# Nanobody variants against a stress-response A/B barrel protein

The target is a stress-response A/B barrel domain-containing protein from Streptophytina.

Target sequence: MLPALARPETIKHVVLLKFKDELTAEKIQQLIDDYAALPAKIDVMKGFEWGTDVSTENLHQGYTHAFISTFDSKEGRDAYVVHEVHQEYAGVLIANIEKICVFDYSPTVVPIPVKSS

Starting nanobody, numbered sequentially rather than by an antibody scheme: EVQLVESGGGVVQPGGSLRLSCAASGFTKNFLMMYWYRQAAGIERELIARIIYHGDIYYVDSVKGRFTISRDNSENTMYLQMNSLRAEDTGLYYCAKSPYLSDDPKYKIWGQGTLVTVSS

Computed backbone of the complex, before any changes:
Amino acid sequence: MLPALARPETIKHVVLLKFKDELTAEKIQQLIDDYAALPAKIDVMKGFEWGTDVSTENLHQGYTHAFISTFDSKEGRDAYVVHEVHQEYAGVLIANIEKICVFDYSPTVVPIPVKSS
Amino acid sequence: EVQLVESGGGVVQPGGSLRLSCAASGFTKNFLMMYWYRQAAGIERELIARIIYHGDIYYVDSVKGRFTISRDNSENTMYLQMNSLRAEDTGLYYCAKSPYLSDDPKYKIWGQGTLVTVSS
């Protein structure tokens, strides 16, 4: 068996947040649209998705929105952090949120067995 | 060229209070991360408080309930209110700031430090 080739570690950059209560629905949507526009402007962003909480356990801890960015490596994530477009957006976003939780991880892929009858 | 300048250090008796200030010059963008560190003689710098621009705040256990980090809403100035000071709070107090949302030390801009002496 040939040895496995080294691969860049994919990074999932997870942002949970709650917008300030005083914001209008229009302002919130503008902030979301501007966040979703970053992948077109920042080459290292390889994936992006977002959504609102639909959990039923009442364990969301007050967070209402989730945003997940995907990078091909830690280096790509670091380039995003210092990218001028990100820095400008982050300053606007942070000024408009009540709280934020950021969690970065490299996925461990767990195979799902195929069921047989 | 960005410079951070701490002020407000001095000599106080145990149980006293001091208010430290950290001002920036030469930088036009908002700092997203702001920190206070302290360094006692013979020890590495210790993070004691951190504030993210919108107000998410961390304190090390040894200062929790006694120290308060804050910022000026209209200016790029950060403060550390230190109450109920103890002899073990003696040290050189540094502010640090970063324009990026990252704790990575390479992005931190450091001040020169201001000395706090709590003497019995």

All structures and binding outcomes here are computed predictions, not laboratory measurements.

## Design 1

The binder's Tyr100, in CDR3, rests against the target's helical residues Val81, Val82 and Gln87. What does Y100V do?

Predicted binding is weaker, and the nanobody has no reliable placement on the target. Valine is hydrophobic but short, and probably cannot cover the surface that the aromatic ring spans.

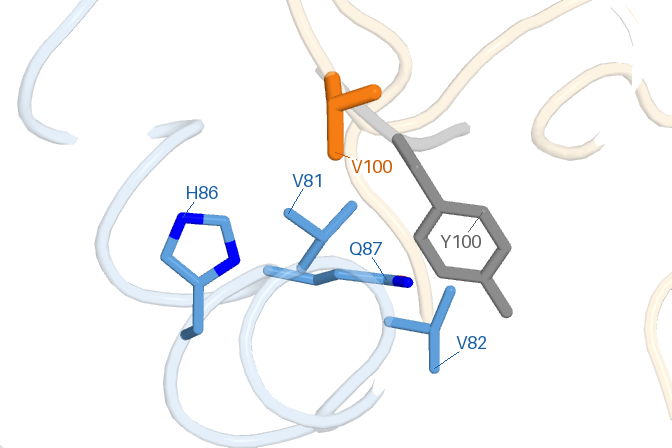
Y100V beside target Val81, Val82, His86 and Gln87, with the old side chain gray, the new one orange and target residues blue. Dashes in these pictures mark polar contacts in a single prediction; the text follows the consensus of the predictions, so the two can differ.

## Design 2

Lys29 in CDR1 grazes target Glu84 and Gln87, while Leu101 in CDR3 leans on target Ile94. How do K29T and L101V fare together?

The modelled interface deteriorates, leaving the binding position uncertain. Either the lost charge or the shorter hydrophobic side chain could be responsible.

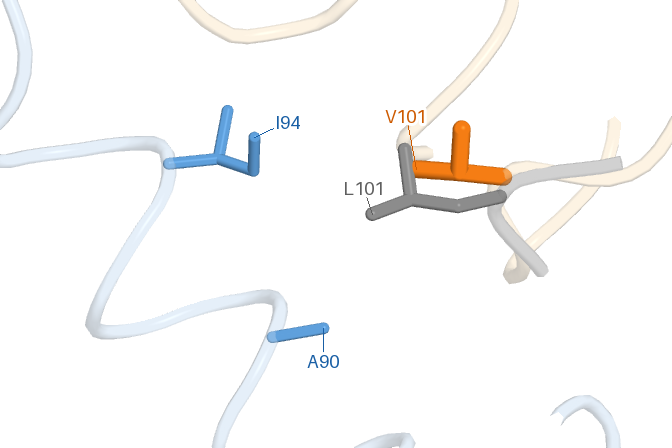
L101V with target Ala90 and Ile94, the variant overlaid on the earlier design's pose.

## Design 3

What if L101H alone replaces the binder's leucine against target Ile94?

This is expected to be a weaker binder, and no dependable complex emerges. Histidine's polar ring is probably a poorer partner than leucine for the hydrocarbon side chain of isoleucine.

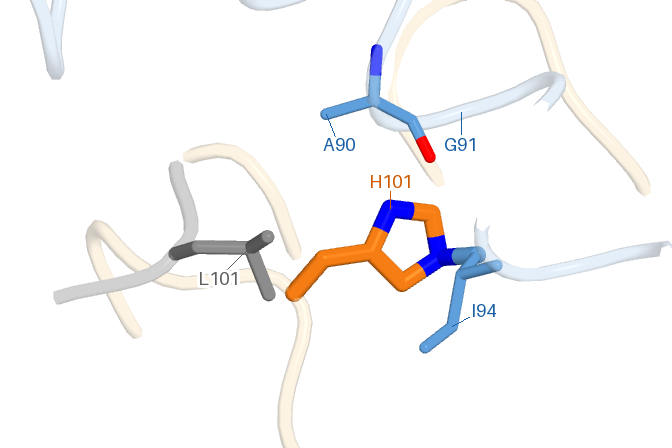
L101H near target Ala90, Gly91 and Ile94.

## Design 4

Y100L puts leucine where the binder's tyrosine meets target Val81, Val82 and Gln87. How does the interface respond?

The swap is predicted to be harmful, and the new contacts cannot be trusted. Leucine is larger than valine and also nonpolar, which suggests that this site needs tyrosine's shape or hydroxyl as well as hydrophobic bulk.

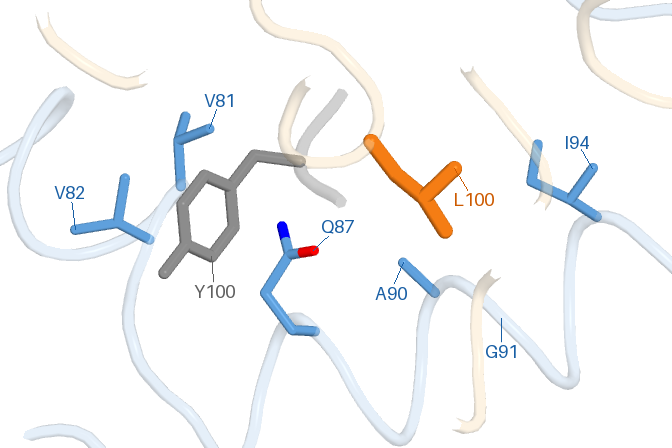
Y100L among target Val81, Val82, Gln87, Ala90, Gly91 and Ile94.

## Design 5

His54 in CDR2 only brushes target Ile94 and Ile97. What comes of adding a positive charge with H54K?

Predicted binding is about the same. The lysine finds no lasting partner on the target, and histidine apparently had little to lose. The starting nanobody remains the working design.

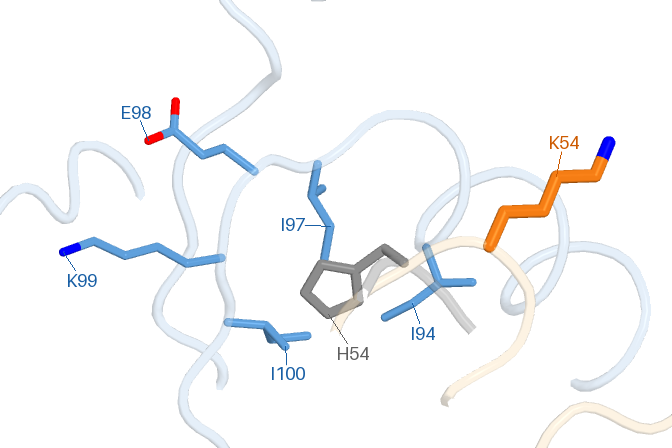
H54K alongside target Ile94, Ile97, Glu98, Lys99 and Ile100.

## Design 6

Y100T keeps a hydroxyl but removes the binder's ring from target Val81, Val82 and Gln87. What is the effect?

The modelled interface deteriorates, with no clear docking arrangement. Threonine holds its hydroxyl close to the backbone, so it likely reproduces neither the reach nor the broad face of tyrosine.

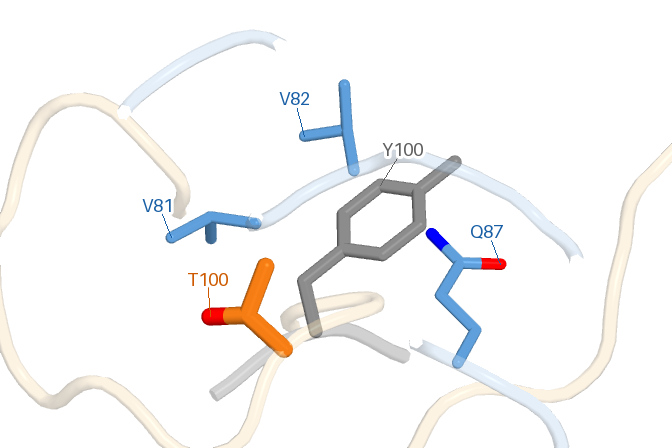
Y100T next to target Val81, Val82 and Gln87.

## Design 7

Tyr107 in CDR3 sits against target Val82. What happens when Y107F removes just its hydroxyl?

Weaker binding is predicted, and the nanobody's placement becomes doubtful. The hydroxyl seems to matter, although the contact with a valine does not explain why.

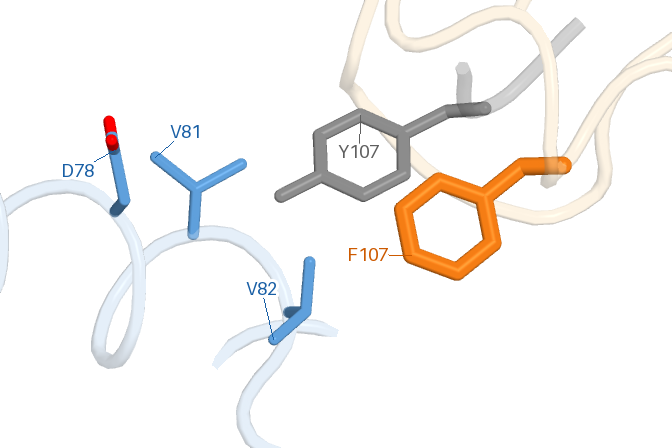
Y107F with target Asp78, Val81 and Val82.

## Design 8

How does a long, charged side chain, introduced by Y100R, compare with the binder's tyrosine on target Val81, Val82 and Gln87?

The variant is expected to be a weaker binder, and its orientation is unresolved. Arginine has reach, but its flexibility and charge probably suit the two valines poorly.

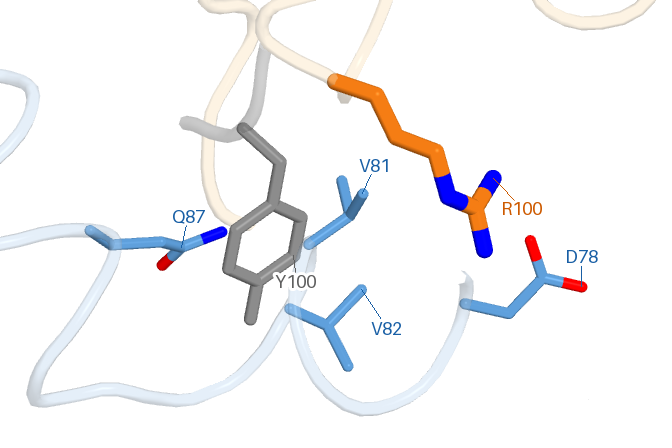
Y100R near target Asp78, Val81, Val82 and Gln87.

## Design 9

Asn30 in CDR1 lightly touches target Gln87, and Gly55 in CDR2 has no consistent target contact. What do N30P and G55S do together?

The modelled interface improves, and both swaps enter the working design. The binder's Pro30 makes a backbone hydrogen bond to target Gln87, and its neighbour Lys29 now packs against the same glutamine. Binder Ser55 skims target Ile94 and Ile97. Adding proline and removing glycine both restrict backbone motion and may steady the loops, but neither swap can be credited separately.

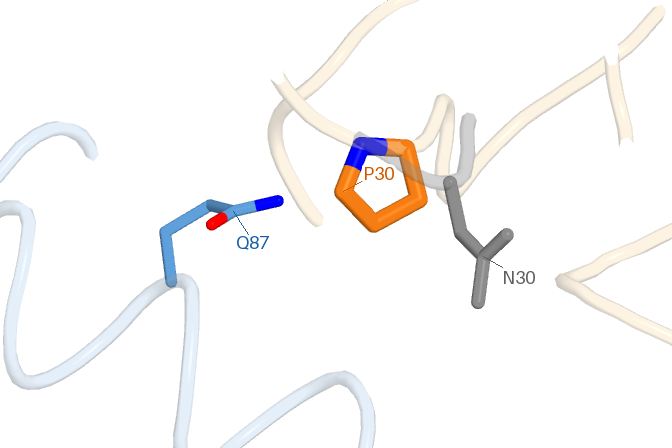
N30P beside target Gln87.

## Design 10

With the binder's Lys29 lying against target Gln87, what follows from reversing its charge with K29E?

Predicted binding is far weaker, and no convincing bound arrangement remains. Glutamate may be repelled by target Glu84, which the lysine grazed in the starting design, and may also give up the packing on Gln87.

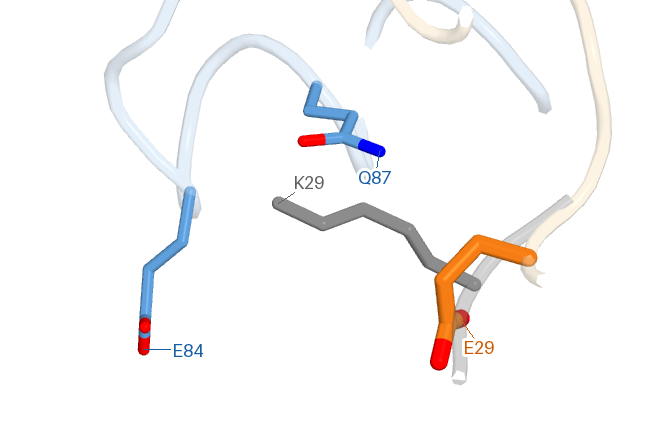
K29E with target Glu84 and Gln87.

## Design 11

The binder's Tyr100 still covers target Val81, Val82 and Gln87. How does Y100V fare now that the working design carries Pro30 and Ser55?

The swap is predicted to be very harmful, and the complex is again uncertain. The changes in the other loops apparently cannot make up for the missing tyrosine.

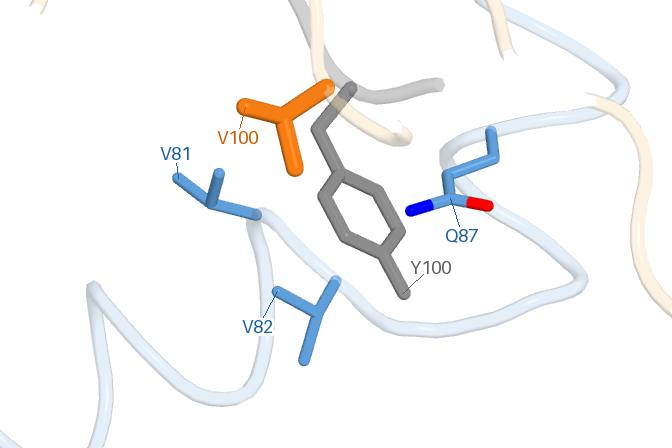
Y100V against target Val81, Val82 and Gln87.

## Design 12

The binder's His54 now has no persistent contact with the target. What does a negative charge, from H54D, do there?

Predicted binding is stronger, so Asp54 joins the working design. It forms a salt bridge with Lys20 in a target loop. Binder Ser55 gains a hydrogen bond to the backbone of target Ile97, while binder Asp56 packs against target Lys99 and hydrogen-bonds to the backbone of target Ile100. In CDR1, Lys29 loses its packing on target Gln87, and Pro30 loses its hydrogen bond.

Charge pairing probably anchors CDR2. That would also fit the earlier lysine at this position, which could not pair with Lys20 and brought no gain.

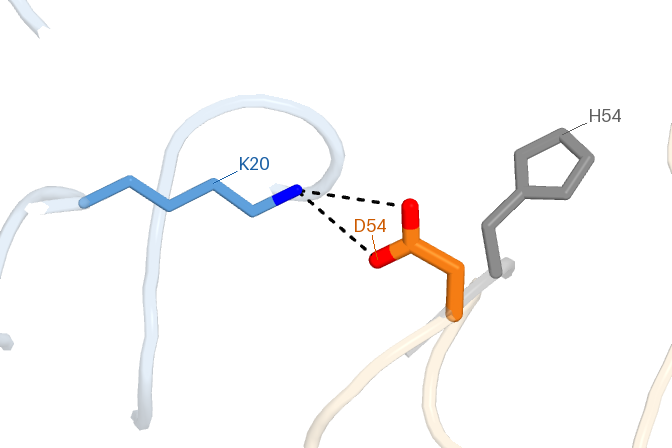
H54D beside target Lys20.

## Design 13

In the working design, Tyr100 contacts target Val82 and Gln87. What happens with a different aromatic ring, through Y100H?

The modelled interface deteriorates. Histidine keeps the contact with Val82 but not the one with Gln87, suggesting that its smaller, more polar ring cannot bridge this stretch of helical surface.

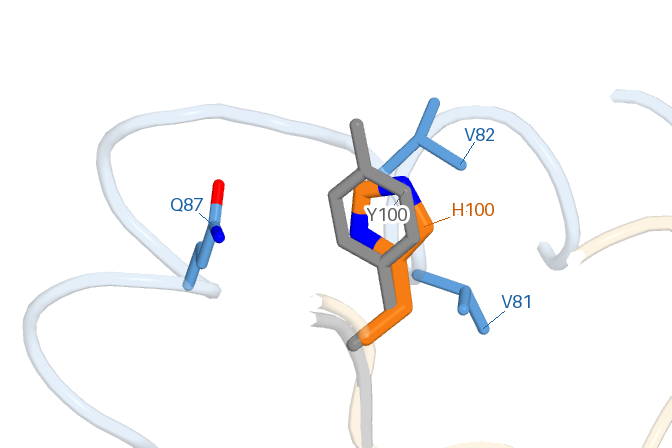
Y100H near target Val81, Val82 and Gln87.

## Design 14

Tyr53 in CDR2 presses against target Ile94 and Ala95. What is the result of removing its side chain with Y53G?

This is expected to be a far stronger binder, and it becomes the working design. Gly53 itself hardly reaches Ile94, but the binder's Leu32 now packs on that residue, its Ile52 meets target Ile100, and its Pro30 regains the backbone hydrogen bond to target Gln87. Binder Leu32 leaves target Gly91, and binder Ser55 loses its hydrogen bond to target Ile97.

The bulky tyrosine may have kept its neighbours from seating well, or glycine may allow a better loop shape. A side chain that touches the target is not necessarily helping.

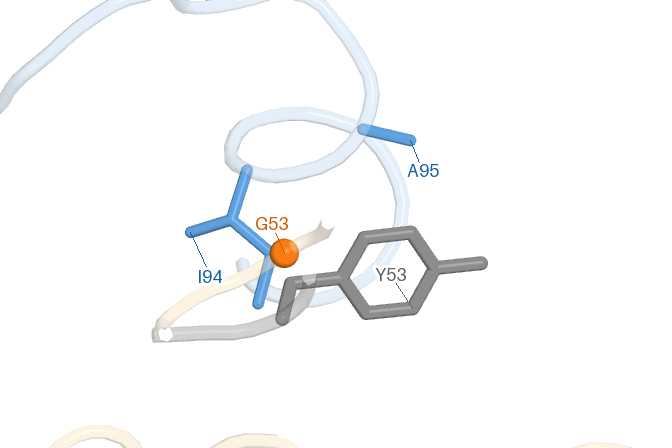
Y53G with target Ile94 and Ala95.

## Design 15

Asp56 in CDR2 lies against target Lys99 and hydrogen-bonds to the backbone of target Ile100. How does D56Q, a longer and uncharged replacement, perform?

Predicted binding is weaker. Glutamine keeps both contacts and binder Leu32 regains target Gly91, but binder Ile52 and Ser55 lose their packing on target Ile100 and Glu98, respectively. The extra length may nudge CDR2 off the strand, and losing the negative charge near Lys99 may add to the cost.

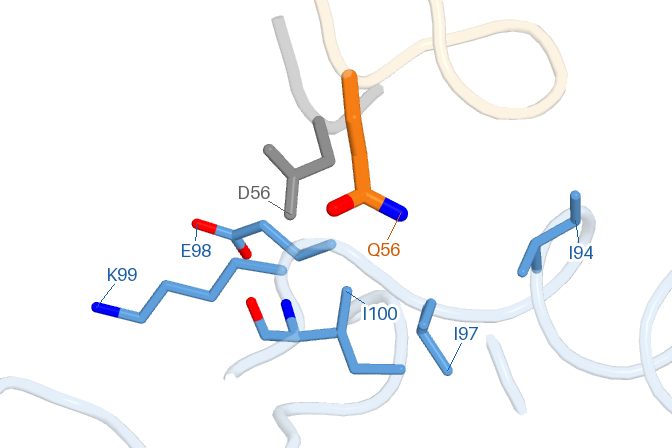
D56Q alongside target Ile94, Ile97, Glu98, Lys99 and Ile100.

## Design 16

In CDR3, Pro99 makes a backbone hydrogen bond to target Gln87, and Tyr107 rests on target Val81 and Val82. What do P99L and Y107F do as a pair?

Together they are predicted to be harmful. Both new residues keep those contacts, but the binder's Pro30 loses its hydrogen bond to Gln87. A looser CDR3 or the missing hydroxyl could be the cause. Y107F alone was unfavorable in the starting design, but its share here is unknown.

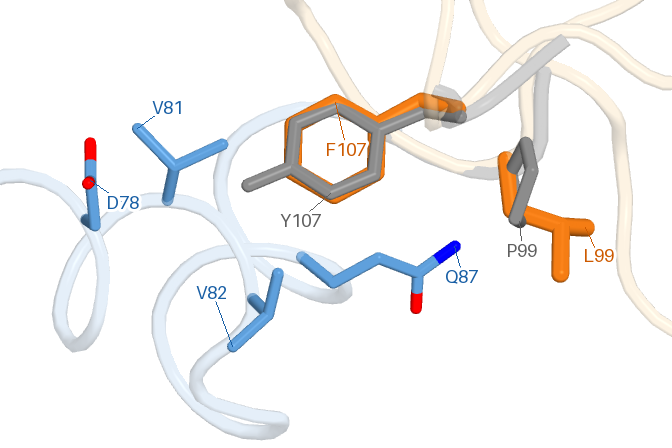
P99L and Y107F with target Asp78, Val81, Val82 and Gln87.

## Which design ranks highest?

Design 14, carrying N30P, Y53G, H54D and G55S, is the best overall. Its interface is modelled with confidence, and its predicted binding is far stronger than that of the starting nanobody.

Its sequence: EVQLVESGGGVVQPGGSLRLSCAASGFTKPFLMMYWYRQAAGIERELIARIIGDSDIYYVDSVKGRFTISRDNSENTMYLQMNSLRAEDTGLYYCAKSPYLSDDPKYKIWGQGTLVTVSS

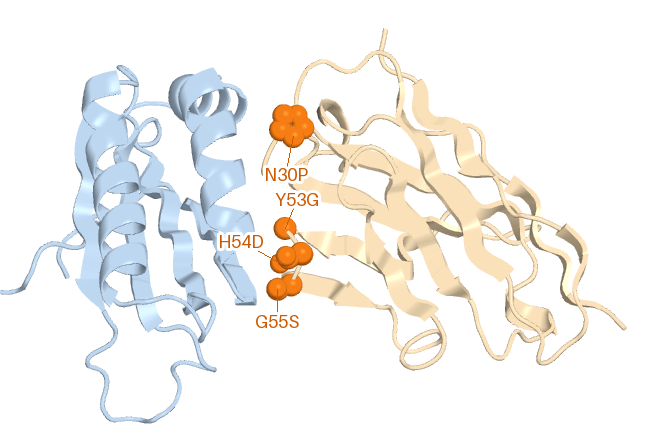
The whole final complex, with the target pale blue, the binder pale orange and the side chains that differ from the start as orange spheres.

## What does this target want from a binder?

On the target's helical surface, the predictions favor tyrosines at binder positions 100 and 107, covering target Val81 and Val82. Hydrophobic side chains, the binder's Leu32 and Leu101, meet target Ala90 and Ile94. Target Gln87 lies against binder Tyr100 and hydrogen-bonds to the backbones of binder Pro30 and Pro99.

Along the target's strand and nearby loops, they favor an acidic CDR2 with glycine rather than tyrosine at position 53. Binder Asp54 pairs with target Lys20, and the short binder Asp56 engages target Lys99 and the backbone of Ile100. Beside them, binder Ile52 spans target Ile94 and Ile100, and binder Ser55 rests on target Glu98.

The predictions argue against smaller, aliphatic or charged replacements for the binder's Tyr100, a polar ring at 101, removal of the hydroxyl at 107, glutamine at 56 and a negative charge at 29.